# Nanobody mutations against a peptidoglycan-recognition protein

Our target is a peptidoglycan-recognition protein from Endopterygota.

Target sequence: MTALGLVLLSMMGFSQQMKSGMVTRDEWGARSPTMIETFQGPAPFVIIHHSYQPEACFTNKDCRKAMRVMQDYHQLTHGWNDIGYSFAVGGDGMIYMGRGFNVVGAHAPKYNDKSVGICLIGDWRTELPPPQMLKAAKDLIAFGVAKGYIHPDFKLMGHRQVRDTECPGGRLFNEISTWDHFSPGNTTENEIK

Starting nanobody, numbered sequentially along the chain: QVQLQESGGGLVQAGGSLRLSCAGSGRGLNILGMAWFRQAPGKEREFVSSIQFSTGKTVYRDSVKGRFTIARDNAANAVYLQMNSLKPEDTAVYYCAATERGSDEKYWGQGTQVTVSS

The two are predicted to dock like this:
């Protein structure tokens, strides 16, 4: 981000404030990361995930618990530094801080140091996430672009495009394939070039 | 390739102390930091403590705060864990792990047994 870009973003902050609410790590009861590694932004990729488990949550209380459950599994069981996602979105329409922007993730091998990983909490194989979740994900991406955390020409992908997995679930994947910046096909071929 | 060698485990009475050491060897000095994990019989492996080399910051599992201290040996890619006021519930195989930059993946040592008798 250039110095001019930083000034423009701060001057636009009044009108470019994130429209969906953010729940901080302290608010959901996050443990500290065991280590933090940053990468130089802006991130060229946004990768959409679903949690599959825990299931969708629809209140602040339940979604804070879902975040703690995911962090416990990732950090304590898998030995990862922290919850693997950059952010998560709850069925309450709120954005839950994970590792945040410009921090190396643990959500998509080969993309963790150049992407924003967004997890829509729930199992979205056969059902579409409620509108407030889709809106929150889009609002987060728009915020990231406006603040210079996400490259304005970023490529949007589902997890299944970069790893052999059903994530983010077939129904959610079909939805994001209609979004601006969706990058069809397998990006592994482009990295080899 | 990083290869890790733990030492210092053993049998100790409750209230006693042990110092575990972990030395890294091999190529690749691009290590973000090192950590200790432990695994008791029939339980999943759990985090104990970590140190990030670039910042010197340490993290401890709540149940060991104030009793255990992780520190970096200045010989790079080496750490120790000073374990004081040991309790029977600290009995486990202790594993050293190194985290390479760019991923959360870890290189693991083979483990060293710590047994705390009452």
């Amino acid at each position: 981000m250039t110095a001019l870009g930083l000034v423009l973003l701060s001057m636009m902050g009044f009108s470019q404030q994130m429209k969906s609410g953010m729940v901080t790590r302290d608010e959901w009861g996050a443990r500290s990361p065991t280590m933090i590694e940053t990468f130089q932004g802006p991130a060229p990729f946004v990768i959409i995930h679903h949690s599959y488990q825990p299931e969708a949550c629809f209140t602040n209380k339940d979604c804070r618990k879902a975040m703690r459950v995911m962090q416990d599994y990732h950090q304590l069981t898998h030995g990862w530094n922290d919850i693997g996602y950059s952010f998560a979105v709850g069925g309450d329409g709120m954005i839950y801080m994970g590792r945040g922007f410009n921090v190396v993730g643990a959500h998509a091998p080969k993309y963790n140091d150049k992407s924003v990983g967004i997890c829509l909490i729930g199992d979205w194989r056969t059902e579409l996430p409620p509108p407030q979740m889709l809106k929150a994900a889009k609002d987060l991406i728009a915020f990231g672009v406006a603040k210079g955390y996400i490259h304005p020409d970023f490529k949007l992908m589902g997890h299944r495009q970069v790893r052999d997995t059903e994530c983010p679930g077939g129904r959610l994947f079909n939805e994001i394939s209609t979004w601006d910046h969706f990058s069809p096909g397998n990006t592994t071929e482009n990295e080899i070039k | 390739q990083v290869q890790l060698q733990e030492s210092g485990g053993g049998l100790v009475q409750a209230g006693g102390s042990l110092r575990l050491s972990c030395a890294g060897s091999g190529r690749g000095l691009n290590i973000l930091g090192m950590a200790w994990f432990r695994q008791a019989p029939g339980k999943e492996r759990e985090f104990v403590s970590s140190i990030q080399f670039s910042t010197g910051k340490t993290v401890y599992r709540d149940s060991v705060k104030g009793r255990f201290t992780i520190a970096r040996d200045n010989a790079a890619n080496a750490v120790y864990l000073q374990m004081n006021s040991l309790k029977p519930e600290d009995t486990a195989v202790y594993y050293c792990a190194a985290t390479e930059r760019g991923s959360d993946e870890k290189y693991w040592g083979q483990g060293t047994q710590v047994t705390v008798s009452s």

Every structure and change in binding here is a computer prediction, not a measurement.

Variant 1. The model suggests that D104T leaves affinity for the target lower than before. In the parent sequence, D104 in CDR3 lies against the target's W80, N81 and A106. It hydrogen-bonds to both the backbone and side chain of N81, and forms a salt bridge with the target's R99. Threonine keeps only the contact with A106. Elsewhere, the binder's S50 settles against the target's T34 while the binder's V59 lets go of it. Probably this short, branched side chain gives up a polar network and offers too little in exchange. We keep the starting sequence as the parent.

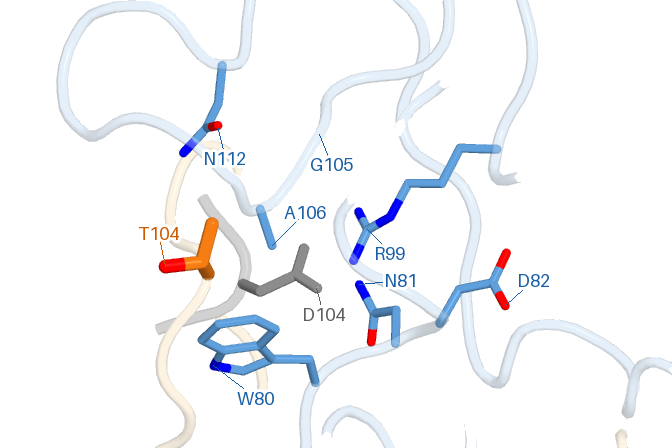
D104T near the target's W80, N81, R99 and A106, with the old side chain in gray, the new one in orange and target residues in blue. Throughout, dashed lines are the polar contacts of just the one model drawn; the description keeps to bonds found in a majority of the models.

Variant 2. With S50T + S103K, predicted binding weakens sharply. The binder's S50, in CDR2, hydrogen-bonds to the backbone of the target's T34, while S103 in CDR3 only grazes the target's E37. You might expect threonine to keep the hydrogen bond and lysine to pair with the glutamate, but the model cannot place this variant reliably. The added methyl group may crowd position 50, although we cannot separate that from the lysine's effect. Neither mutation is kept.

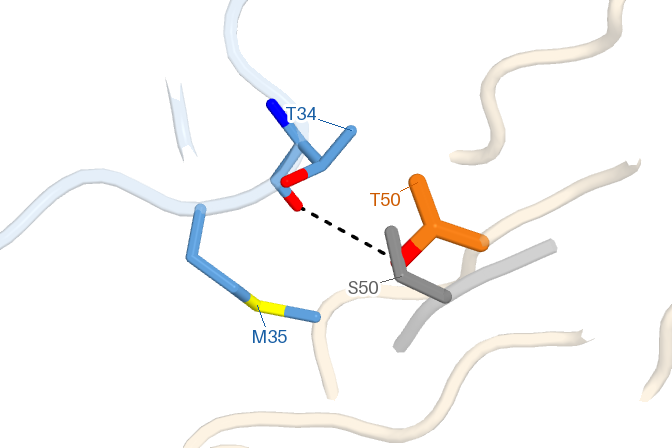
S50T beside the target's T34 and M35.

Variant 3. The G33L + D104W variant's predicted affinity for the target falls steeply. The binder's G33, in CDR1, just brushes the target's M35, and D104 holds the polar contacts with the target's N81 and R99. No dependable complex emerges, so we have no new contacts to inspect. Both mutations add a lot of hydrophobic bulk, and tryptophan also removes the carboxylate, so either could be responsible. The parent sequence stands.

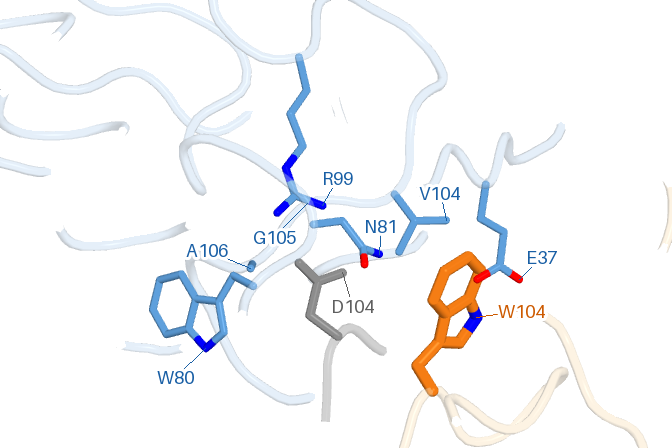
D104W, with the variant laid onto the parent's pose, near the target's W80, N81, R99 and A106.

Variant 4. Q52F seems to diminish predicted affinity greatly. The binder's Q52, in CDR2, does double duty: it rests against the target's M35 and hydrogen-bonds to the backbone of the target's I36. An aromatic ring can be a good partner for methionine, but here the model finds no convincing way to dock the nanobody. Phenylalanine cannot replace that hydrogen bond, and its rigid ring may fit poorly where a flexible side chain sat. We keep the glutamine.

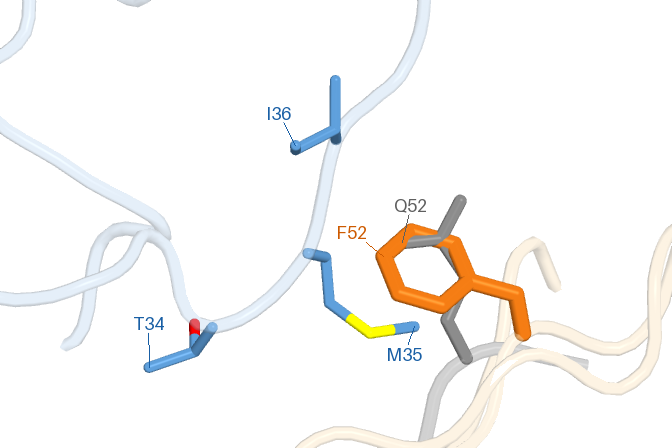
Q52F beside the target's T34, M35 and I36.

Variant 5. The model suggests that G33I leaves affinity far lower than before. Here we change the CDR1 glycine alone, and although it makes only slight contact with the target's M35, the binding mode becomes uncertain. Together with the earlier leucine, this suggests little room for a large side chain, or a loop that needs glycine's backbone freedom. A residue can matter while making hardly any contact. Glycine stays.

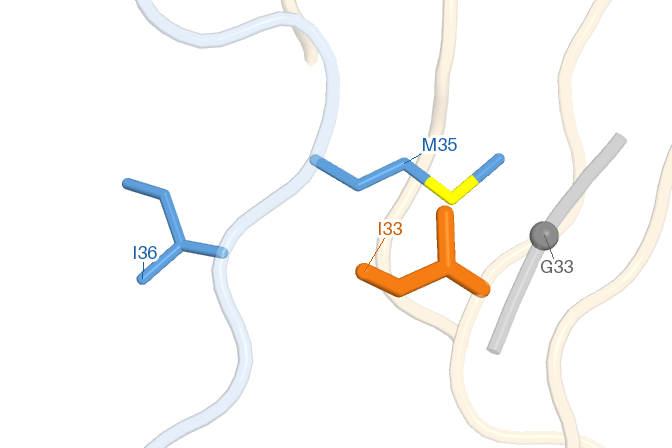
G33I next to the target's M35 and I36.

Variant 6. With V59I + K106N, modelled binding weakens severely. The binder's V59, in CDR2, sits against the target's T34. Its K106, in CDR3, lies along the target's G79 and hydrogen-bonds to that residue's backbone and to N81. The variant has no well-defined placement on the target. Asparagine is polar but much shorter than lysine, so it may fail to reach these partners, though the larger isoleucine could also contribute. We discard both mutations.

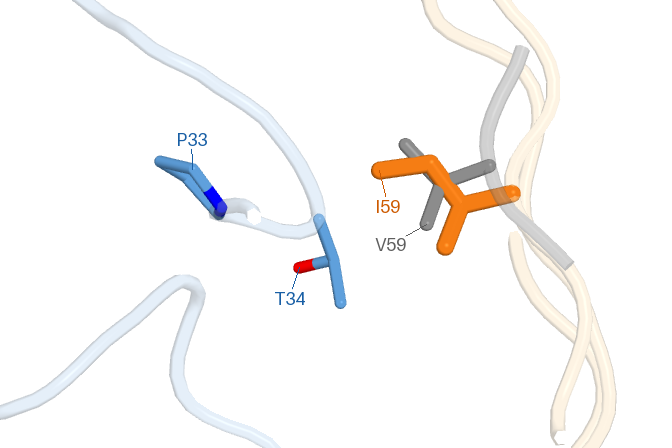
V59I beside the target's P33 and T34.

Variant 7. The Q52L variant's computed affinity for the target decreases, though less drastically than with phenylalanine. This time we have a complex to examine. Where the binder's glutamine touched the target's M35 and hydrogen-bonded to the I36 backbone, leucine merely skims I36. Both hydrophobic replacements fare worse, so I infer that this position needs a polar tip to engage the target's main chain, despite its greasy neighbours. Q52 remains.

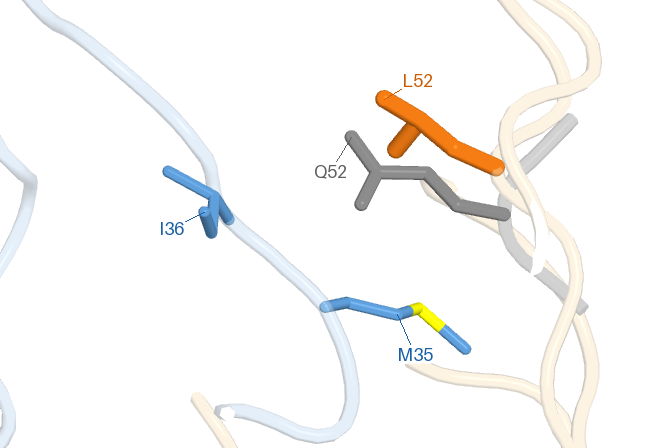
Q52L next to the target's M35 and I36.

Variant 8. L32R seems to diminish predicted affinity by a wide margin. The binder's L32, in CDR1, nestles against the target's M35 and E37. Arginine could in principle form a salt bridge with E37, but the model no longer settles on a trustworthy complex. The likely lesson is that leucine supplies a compact, nonpolar cover for M35, which a long charged side chain does not. We stay with the parent sequence.

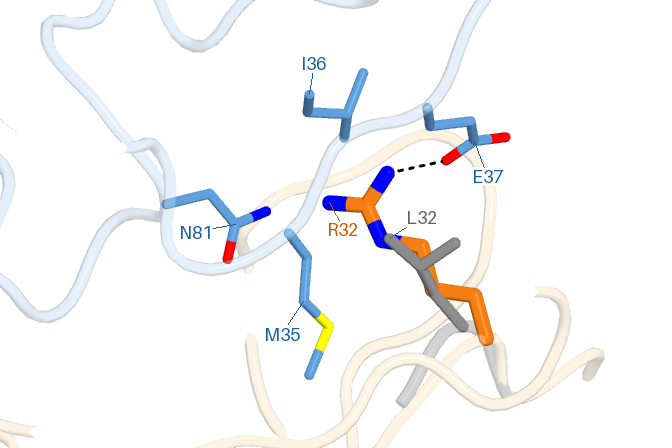
L32R near the target's M35, I36, E37 and N81.

Variant 9. The model suggests that V59L + S103I leaves affinity much lower than before. The binder's residue 59 trades the target's T34 for M35, and residue 103 goes from faint contact with E37 to no consistent contact at all. The losses spread further: the binder's Q52 and T99 stop packing against M35, and its framework F37 comes away from the target's G79. It looks as though the interface has shifted, gaining a hydrophobic contact at the expense of established ones. We cannot tell which mutation drives this, and we keep neither.

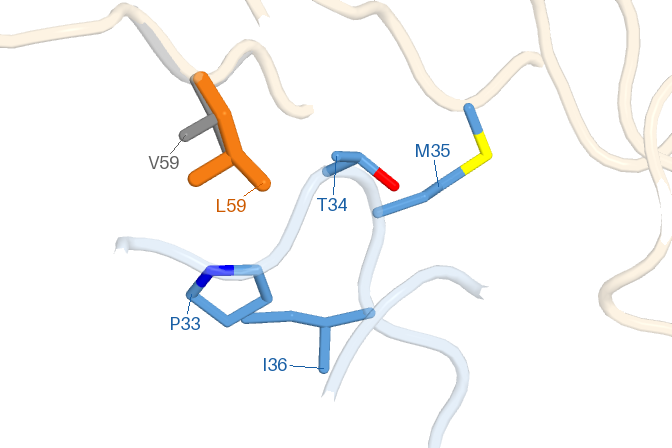
V59L, with the old binder laid onto the new pose, near the target's P33, T34, M35 and I36.

Variant 10. With S50L + T99Y, predicted binding weakens dramatically. These small binder residues meet adjacent target residues: S50 hydrogen-bonds to the T34 backbone, and T99 in CDR3 leans on M35. With both enlarged, the model gives no reliable arrangement of the two proteins. Crowding around this target loop is plausible, and leucine also removes the serine hydroxyl, but the pair does not let us apportion blame. The parent sequence is unchanged.

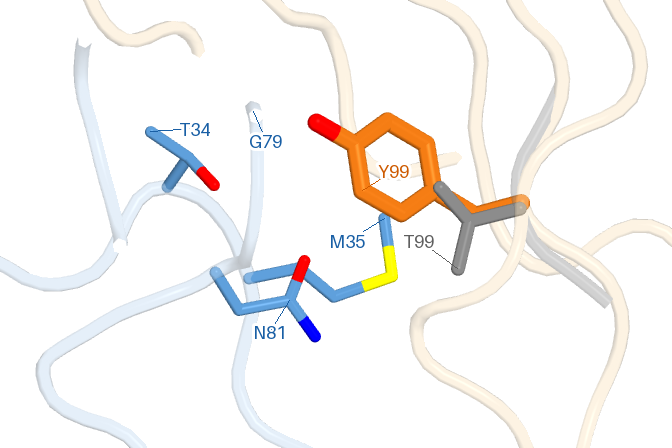
T99Y near the target's T34, M35, G79 and N81.

Variant 11. The T99E variant's predicted affinity for the target drops sharply. Now we alter the binder's position 99 by itself, replacing the threonine that touches the target's M35, and again the docking is uncertain. Glutamate is longer and charged, and tyrosine was bulkier still. Both results fit a site that prefers threonine's compact, branched shape beside the methionine. We retain T99.

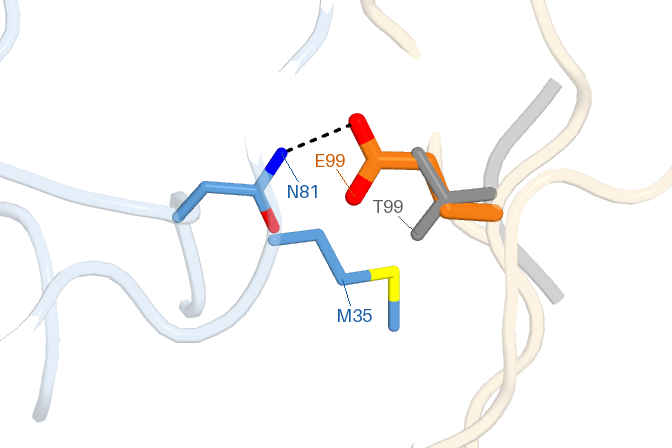
T99E near the target's M35 and N81.

Variant 12. I51L + D104N seems to enhance predicted affinity. The binder's residue 51, in CDR2, makes only marginal contact with the target's M35 before and after. Asparagine at 104 gives up aspartate's salt bridge and hydrogen bonds, and lies lightly against the target's N81, R99, V104, G105 and A106. The gains appear elsewhere: the binder's S103 makes a backbone hydrogen bond to the target's N112, and framework W108 comes to rest on the target's G79, although the binder's T99 loosens from M35. So the salt bridge is dispensable in this setting. Perhaps asparagine, which keeps aspartate's shape as threonine does not, lets CDR3 settle differently, but the leucine may share the credit. Both mutations enter the parent sequence.

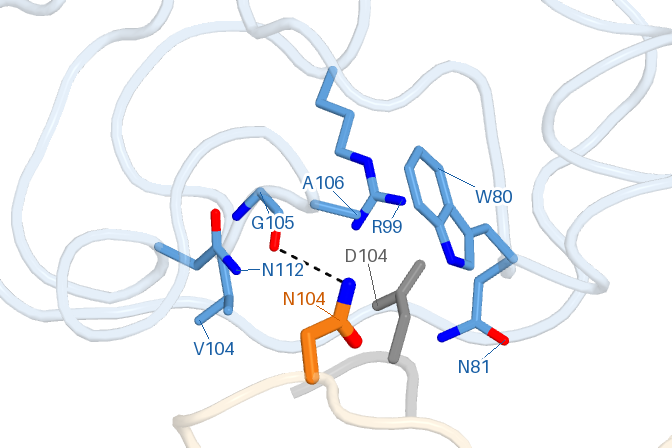
D104N near the target's N81, R99, V104, G105, A106 and N112.

Variant 13. The model suggests that A35D leaves affinity higher than that of our new parent sequence. The binder's residue 35, in CDR1, is only just in touch with the target's M35, whether it is alanine or aspartate. These contacts do not explain the gain. An effect on the nanobody's own loops is possible, but that is speculation. We carry A35D forward alongside I51L + D104N.

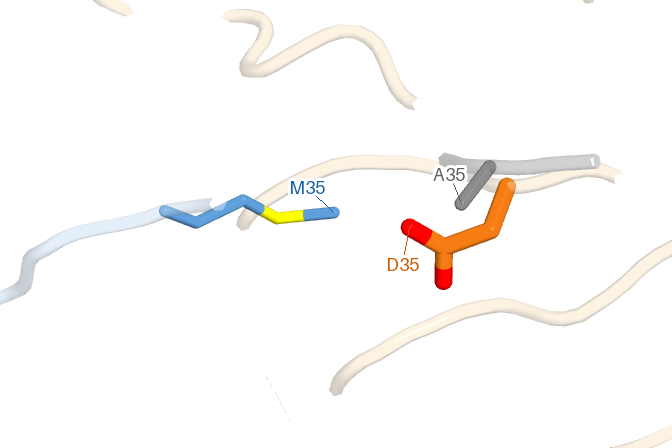
A35D beside the target's M35.

Variant 14. With T99N + K106G, computed binding weakens greatly. In the current parent, the binder's T99 has only glancing contact with the target's M35 and N81, while K106 still lies along the target's G79 and hydrogen-bonds to its backbone. The model cannot position the variant with any certainty. Glycine removes the lysine side chain entirely and may loosen CDR3, and asparagine lacks threonine's shape at position 99. Either change could account for the loss, and both are dropped.

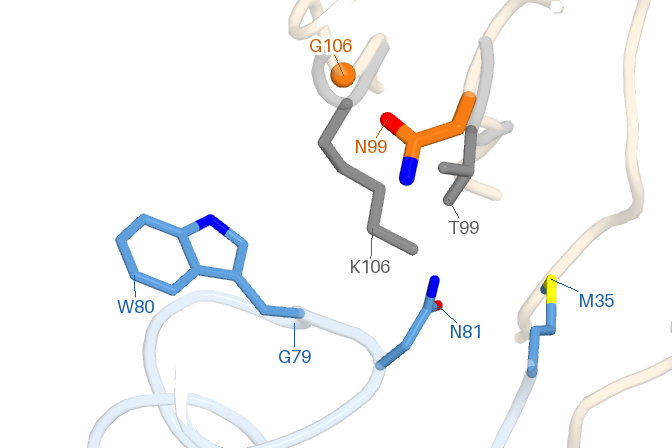
T99N + K106G, with the variant laid onto the parent's pose, near the target's M35, G79, W80 and N81.

Variant 15. The D35F + R101I variant's modelled affinity for the target decreases steeply. The binder's D35 lightly touches the target's M35. R101, in CDR3, formed a salt bridge with the target's E37 in the starting design but now only brushes it. No credible complex results, and such slight contacts tell us little about why. Phenylalanine may be too large where alanine and aspartate fit, or isoleucine may remove a useful positive charge near E37. The parent sequence stays.

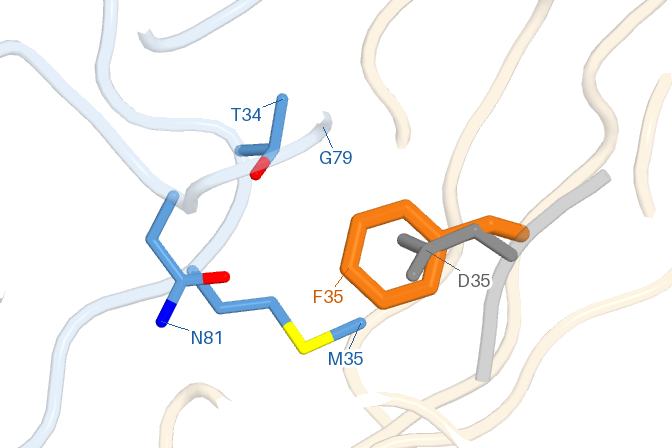
D35F near the target's T34, M35, G79 and N81.

Variant 16. S50Q seems to diminish predicted affinity drastically. In this parent, the binder's S50 has only fleeting contact with the target's T34 and M35, yet glutamine alone is enough to leave the docking unresolved. Glutamine can hydrogen-bond, so polarity is evidently not sufficient. Threonine, leucine and glutamine are all larger than serine, which points to limited space, though only this variant isolates the position. We keep serine.

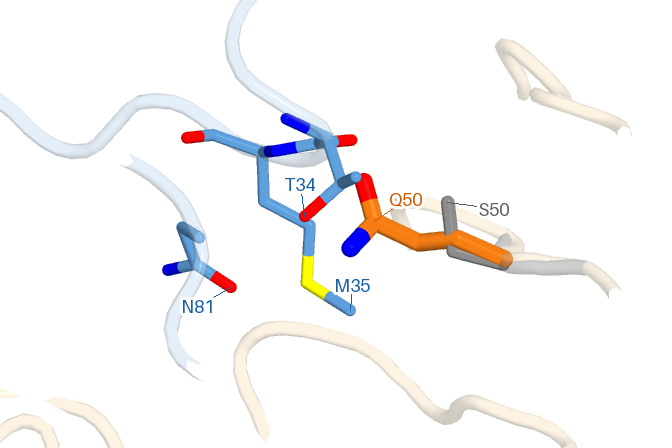
S50Q, with the variant laid onto the parent's pose, near the target's T34, M35 and N81.

Our best design is therefore variant 13, carrying A35D + I51L + D104N. Its predicted binding is far better than that of the starting nanobody, and the model is confident about its interface.

Final sequence: QVQLQESGGGLVQAGGSLRLSCAGSGRGLNILGMDWFRQAPGKEREFVSSLQFSTGKTVYRDSVKGRFTIARDNAANAVYLQMNSLKPEDTAVYYCAATERGSNEKYWGQGTQVTVSS

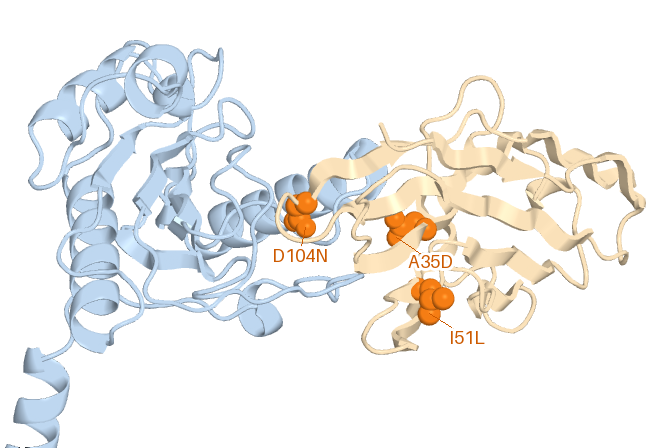
The whole final complex, with the target in pale blue, the binder in pale orange and the side chains that differ from the start as orange spheres.

So what does this target want from a binder? Along the target's T34 to E37 loop, the predictions favor close packing combined with backbone hydrogen bonds. The binder's L32 covers M35 and E37, its F47 and V59 meet T34, and its G102 backbone bonds to E37. At binder position 52, glutamine suits both M35 and the I36 backbone.

Around the target's G79, the favored design uses the binder's aromatic F37 and W108, together with a long lysine at 106 that reaches the glycine's backbone. Nearby, the binder's R45 hydrogen-bonds to the backbone of the target's T77. CDR3 adds small, neutral, polar residues: S103 makes a backbone hydrogen bond with the target's N112, and N104 bonds to the backbone of the target's G105. Asparagine at 104 is favored together with leucine at 51, while aspartate at binder position 35 helps for reasons we cannot see.

The predictions argue against enlarging the binder's G33, S50 or T99, putting arginine at 32, making 52 hydrophobic, or placing threonine at 104. Changes at 59, 101, 103 and 106, and bulky residues at 35 and 104, fared poorly only in pairs, so those warnings are less certain. Above all, the model favors a binder that leaves room for the target's T34 and M35 and offers polar partners to the target's exposed backbone.